A nanobody against Fusobacterium thioredoxin

The binder covers a patch of Fusobacterium thioredoxin where two helices lie beside the edge of a sheet. The helices present hydrophobic side chains bordered by polar ones, while a strand and its adjoining loop offer backbone groups for hydrogen bonding.

The target sequence is MSSLINLNEITFKEEVINNKGIVIVDFWAEWCGPCKVLAPILEEISEEGKVKIYKVNVDENPSLAGQFGIKSIPTMVVFENGIRVDQVVGLRPKEEIKEKLAAY

The starting nanobody is QVQLQESGGGLVQPGGSLRLSCAASGTNFSFNQFGWYRQAPGKERELVASIIIEVLPTYAESVEGRFTISRDNVKNTLYLQMNSLKPEDTAMYYCRDENTGSWGQGTQVTVSS

A model of the two together, with the target as the first chain:
């Protein structure tokens, strides 16, 4: 029920790789309880307007998840100007996420 | 210390093929994004192709359909397969670690009859 947009391989390239800013991609699945706790935190951060945040459902996109090395969910992958700069495993408090983003 | 070493350049006739290699060390090869660039005499260095994961390569319009970028994370080696080469592909070719900004020393590709 998140308002954040889910990506597939095609839209991933357009929205993440071709993006000239800071992008977070949240790898998740419907069965993942901690993913549901993270989603409203990411919605709050997205509403602040400083970063773009997208989601990738790992059951729908196993190739993307596998090639990025996603071993557990939730995992947030951070891109700066289309380049992967960080990968954060697990649920994190809002302020920890914002603190990491301030470095970019 | 990141070290990138290109190889595989040479002289080839129009329509021919070459495969460039870039051996990498001192870098997080499987995590980082890599690209191939080229610089012709008197021109600015331009992006030719880049890759983060195998399903997401990117190509310049001028080489799309003719060049293929790939990577081998076991050998820490980046490749550029160049087919249907044209005289305008003549340039010094460089690999780059896009996360660190490090460059190789380059390998010359010359396409001439």

All structures and binding outcomes here are computational estimates, and none has been measured. Numbering runs sequentially along each chain and follows no antibody scheme.

At the start, the nanobody's CDR2 (I52 to L56) lies across target F12, I17, Q67 and F68. Its CDR1 residue F31 and CDR3 residue N99 meet the target strand around R84. Every change is in the nanobody, and each mutant is built from and compared with the template, meaning the best design so far.

Following L to Q at position 56, predicted binding is greatly reduced. The leucine rests against target F12, I17 and F68, whereas the mutant finds no reliable placement. A polar amide probably suits this greasy patch poorly.

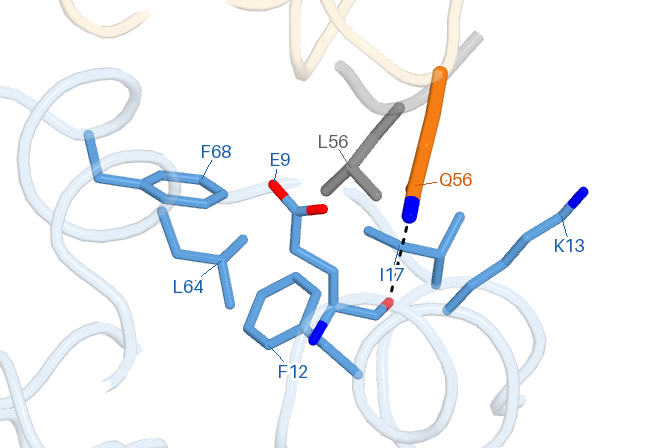
L to Q at position 56 near target F12, I17 and F68, with the old side chain gray, the new one orange and target residues blue. Throughout, dashed lines are the polar contacts of just the one model drawn; the description keeps to bonds found in a majority of the models.

With N to H at position 99, predicted affinity falls sharply. The asparagine hydrogen-bonds to the backbone of target R84, and with histidine the complex becomes uncertain. The bulkier ring may be unable to offer that bond in the same geometry.

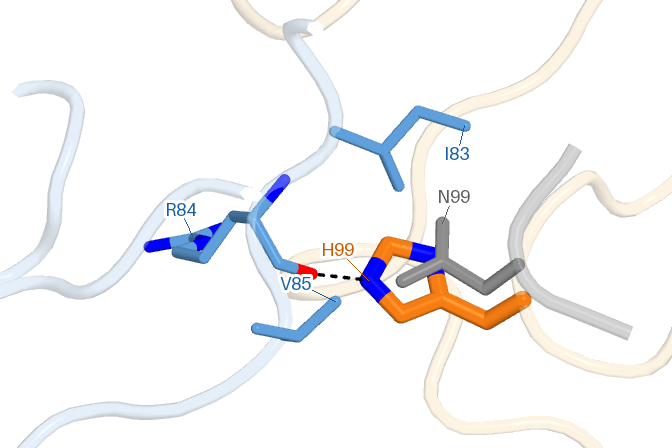
N to H at position 99, with target I83, R84 and V85.

Where I to P at position 52 is made, modelled affinity drops steeply. The isoleucine touches target F68, but the mutant cannot be placed with confidence. Proline removes a backbone NH and restricts the chain, which could distort CDR2.

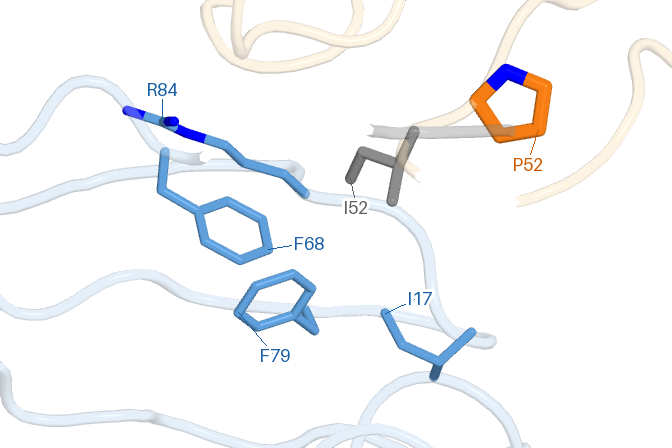
I to P at position 52, with target I17, F68 and F79.

Checked in silico, V to L at position 55 looks like a major upgrade. Valine touches only target Q67. Leucine keeps that contact, reaches E9, S63 and L64, and makes a backbone hydrogen bond with Q67. Its extra length seems to fill space between the helices, and this mutant becomes the template.

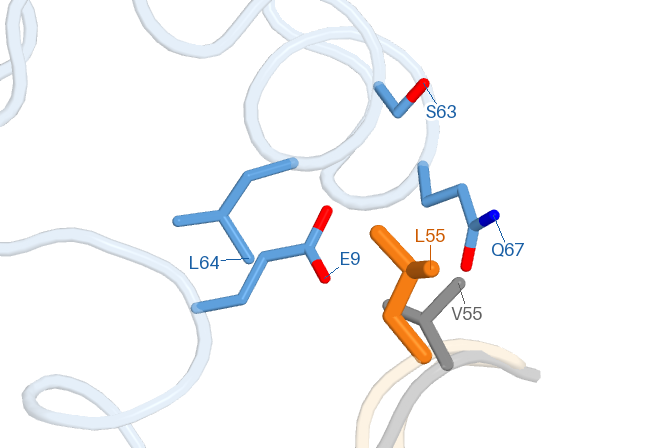
V to L at position 55, with target E9, S63, L64 and Q67.

Against the template, the mutant with L to F at position 56, P to F at position 57 and N to G at position 99 ranks far lower for predicted binding. No dependable complex emerges. The changes disturb the hydrophobic contact at 56, replace a proline whose backbone bonds to target K13, and remove the amide that reaches R84, so any could be responsible.

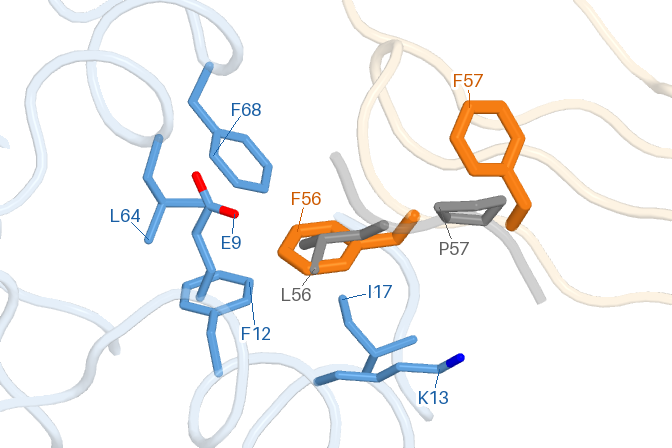
L to F at position 56 and P to F at position 57, with target F12, K13, I17 and F68.

The mutant with I to L at position 53 is predicted to be a much worse binder than the template. Isoleucine lies against target Q67 and F68, while leucine leaves the pose unresolved. As the two are isomers, shape is the likely issue, perhaps the loss of a branch next to the backbone.

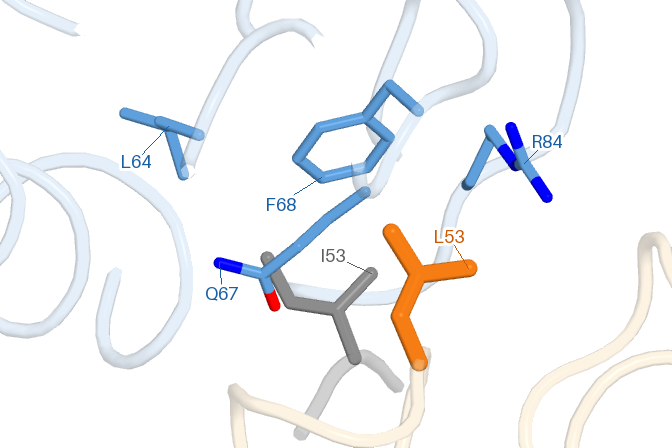
I to L at position 53, with target L64, Q67 and F68.

Following I to V at position 53, L to I at position 56 and T to L at position 58, computed binding is much weaker. The nanobody has no settled placement. Positions 53 and 56 both meet target F68 in the template, while 58 only grazes K13 and I17. Keeping these side chains hydrophobic is evidently not enough, though no single change can be blamed.

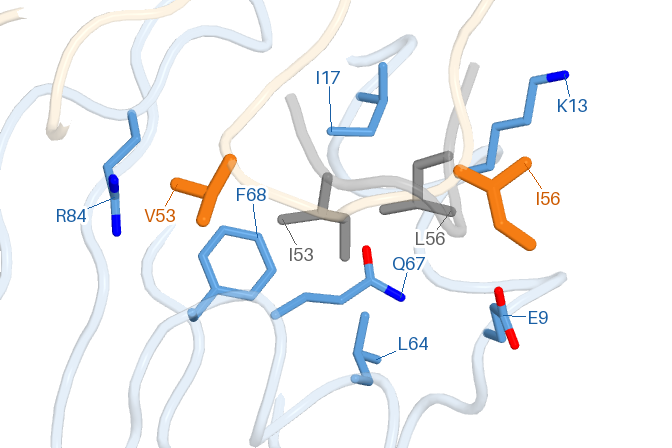
I to V at position 53 and L to I at position 56, with target I17, Q67 and F68.

With F to M at position 31, I to K at position 53 and L to N at position 56, expected affinity falls a long way. The pose is again uncertain. The mutant loses the aromatic ring along target R84 to D86 and puts a charge and an amide where hydrocarbons covered F68, all plausible costs.

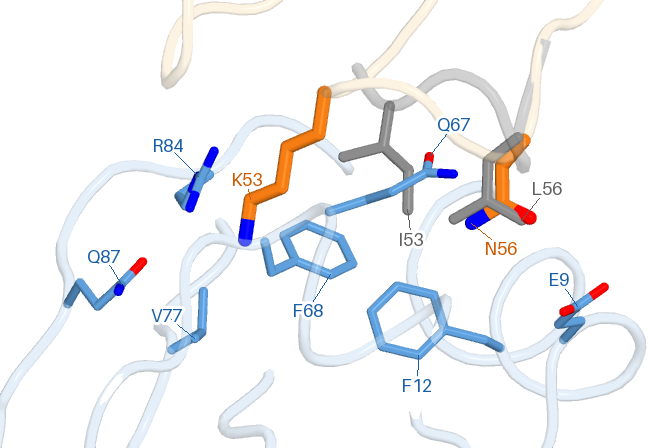
I to K at position 53 and L to N at position 56, laid onto the template's pose, with target F12, Q67 and F68.

Where I to Y at position 52, L to K at position 55 and L to M at position 56 are made, predicted affinity drops heavily. No trustworthy arrangement replaces the template's contacts with the helices. Tyrosine may crowd target F68 and lysine may sit poorly against L64, but their effects cannot be separated from the methionine's.

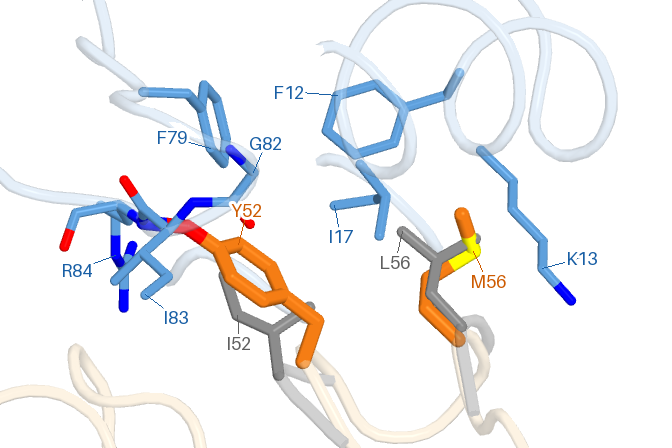
I to Y at position 52 and L to M at position 56, with target F12, I17 and F79.

In silico, F to R at position 31 looks like a severe downgrade. The phenylalanine lies along target R84, V85 and D86, with a backbone hydrogen bond to R84, and the mutant has no clear pose. Arginine might pair with D86, but it gives up the flat ring and brings positive charge near R84.

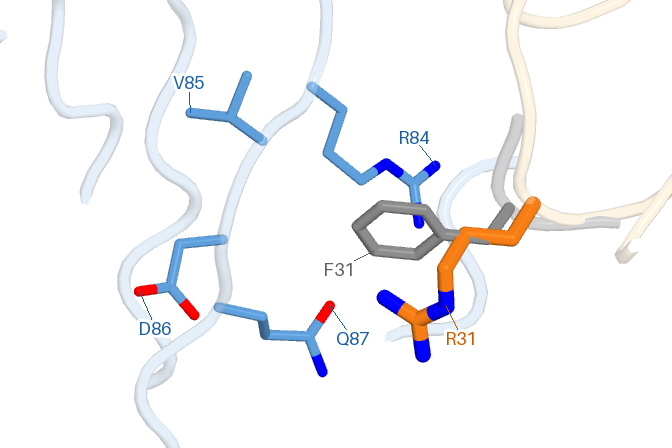
F to R at position 31, with target R84, V85 and D86.

Compared with the template, T to P at position 58 ranks far lower for modelled binding. The threonine only brushes target K13 and I17, so its contacts hardly explain why the complex becomes unreliable. A second proline directly after the nanobody's P57 may bend the backbone unfavorably.

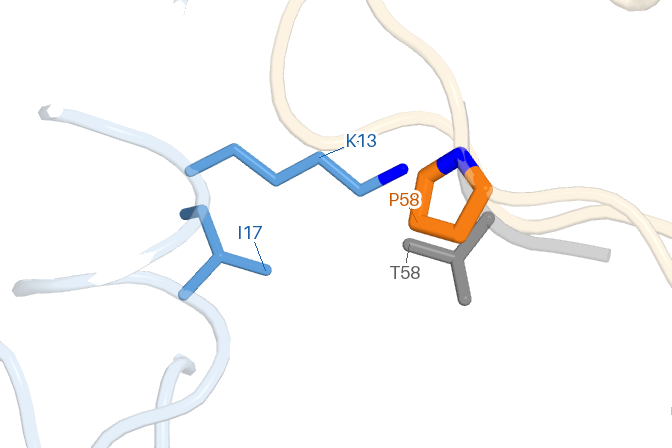
T to P at position 58, with target K13 and I17.

The mutant with I to V at position 52 is predicted to bind better than the template. Valine keeps target F68 and adds I17. In CDR1, the nanobody's Q33 now touches target I83 and hydrogen-bonds to the backbone of G82 and R84. The smaller side chain may let the nanobody settle closer, and this mutant becomes the template.

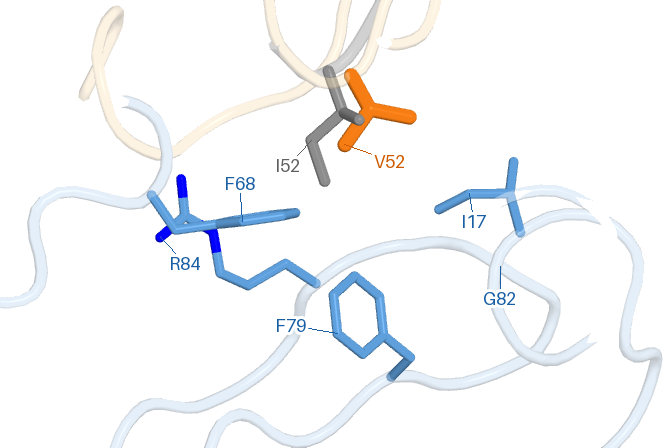
I to V at position 52, with target I17, F68, G82 and R84.

Following F to D at position 31, L to W at position 56 and N to E at position 99, predicted binding is greatly reduced. No convincing pose remains. Acids now face a strand that carries target D86, and a large ring must fit against F12, I17 and F68. Either could be costly.

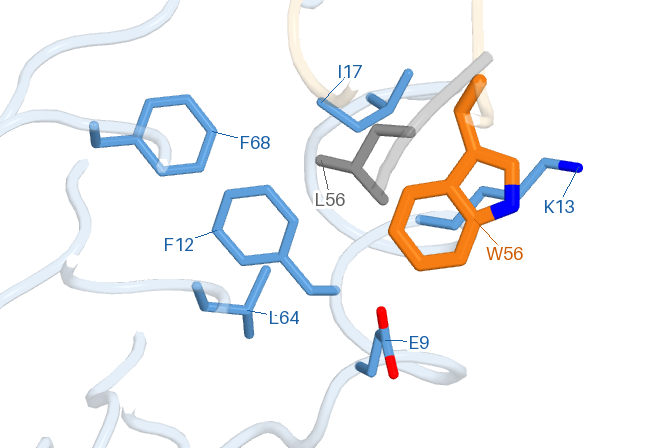
L to W at position 56, with target F12, I17 and F68.

With Q to R at position 33, computed affinity falls sharply. Arginine keeps the hydrogen bond to target G82 but loses the bond to R84 and the contact with I83. The nanobody's L56 gains target L64 and its N99 gains I83, without making up the loss. An amide, which can both donate and accept hydrogen bonds, seems better matched to this backbone.

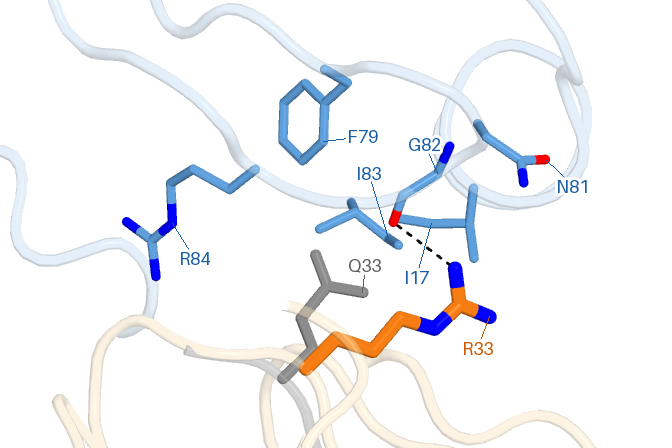
Q to R at position 33, with target G82, I83 and R84.

Where L to Y at position 55 is made, expected affinity drops steeply. Leucine fits among target E9, S63, L64 and Q67, but tyrosine yields no secure placement. The space that rewards lengthening valine is probably too tight for a rigid ring.

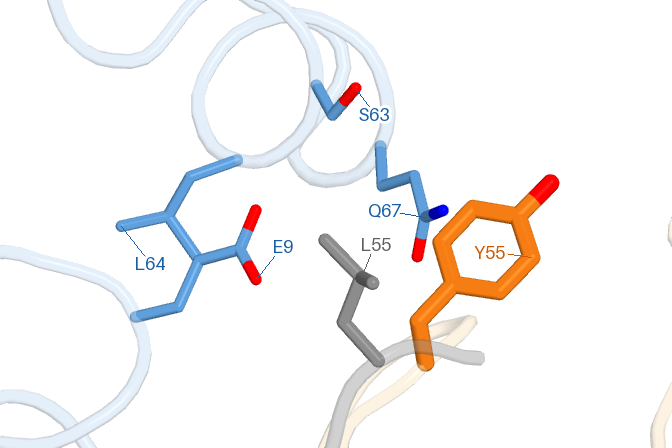
L to Y at position 55, laid onto the template's pose, with target E9, S63, L64 and Q67.

Checked in silico, Q to N at position 33 looks like a downgrade. Asparagine keeps the hydrogen bonds to target G82 and R84 and still touches I83, so the contacts do not explain the result. The shorter amide may reach them less comfortably.

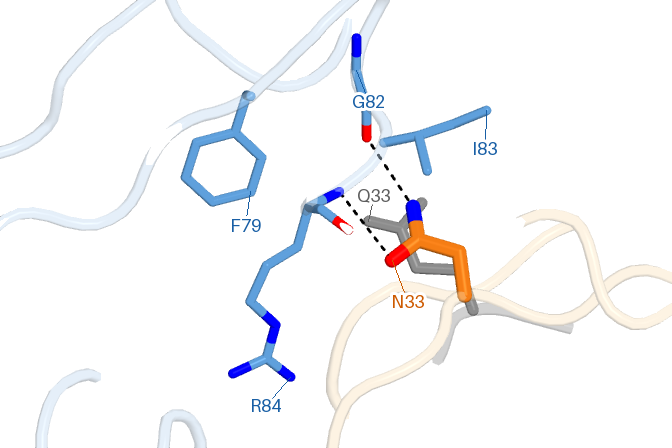
Q to N at position 33, with target G82, I83 and R84.

Against the template, the mutant with N to D at position 28, I to V at position 53 and P to R at position 57 ranks higher for predicted binding. Position 28 makes no lasting target contact, valine still meets target Q67 and F68, and arginine keeps the backbone bond to K13. The nanobody's L56 gains target L64 and its N99 gains I83, though both also appear with arginine at 33 and so cannot guarantee improvement. No one change earns the credit, and all three pass into the template.

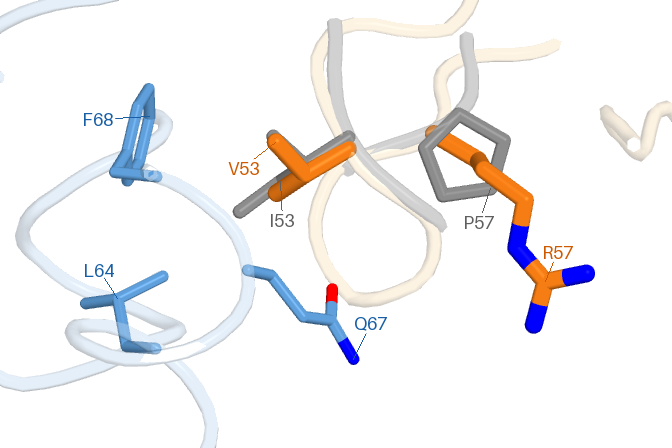
I to V at position 53 and P to R at position 57, with target L64, Q67 and F68.

The mutant with V to L at position 53, L to I at position 56 and T to Q at position 58 is predicted to bind far worse than the template. Position 53 keeps its partners, but isoleucine at 56 touches only target F12 and K13, giving up I17, L64 and F68. The nanobody's V52 also loses F68, and its L55 loses S63 and L64. Glutamine meets target K13 and hydrogen-bonds to N18, and the nanobody's E98 reaches I83, but these gains apparently cannot replace the hydrophobic core.

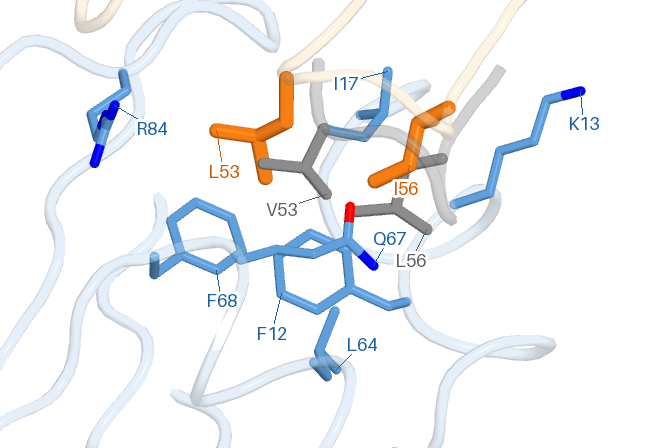
V to L at position 53 and L to I at position 56, with target F12, I17, L64 and F68.

The best design overall carries N to D at position 28, I to V at positions 52 and 53, V to L at position 55 and P to R at position 57. It has a confidently modelled interface and is predicted to bind far better than the starting nanobody.

Its sequence is QVQLQESGGGLVQPGGSLRLSCAASGTDFSFNQFGWYRQAPGKERELVASIVVELLRTYAESVEGRFTISRDNVKNTLYLQMNSLKPEDTAMYYCRDENTGSWGQGTQVTVSS

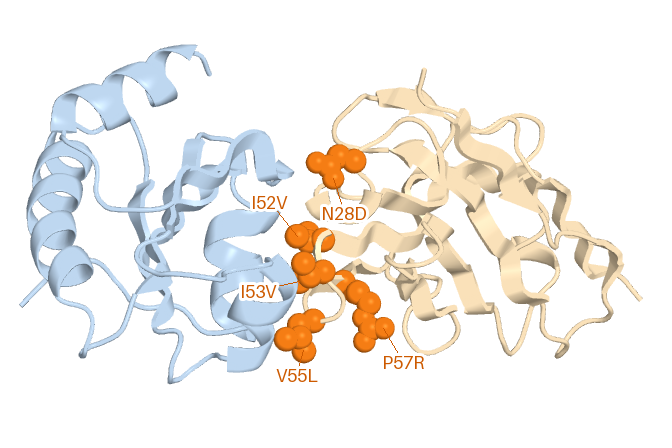
The final complex, with the target pale blue, the nanobody pale orange and side chains that differ from the start as orange spheres.

Against this target, the predictions favor closely fitted aliphatic side chains in CDR2, covering target F12, I17, L64 and F68. That means valine at 52, valine or isoleucine at 53, and leucine at both 55 and 56. Every mutant that replaces L56 fares much worse, although only glutamine is tested alone. Backbone hydrogen bonds from positions 54 and 55 to target Q67, and from 57 to K13, border this core.

Along the target's strand, the predictions favor phenylalanine at 31 against R84 to D86, glutamine at 33 for the backbone of G82 and R84, and asparagine at 99 for the backbone of R84. They argue against proline at 52 or 58, leucine at 53, tyrosine at 55, a polar amide at 56, arginine at 31 or 33, a shorter amide at 33, and histidine at 99.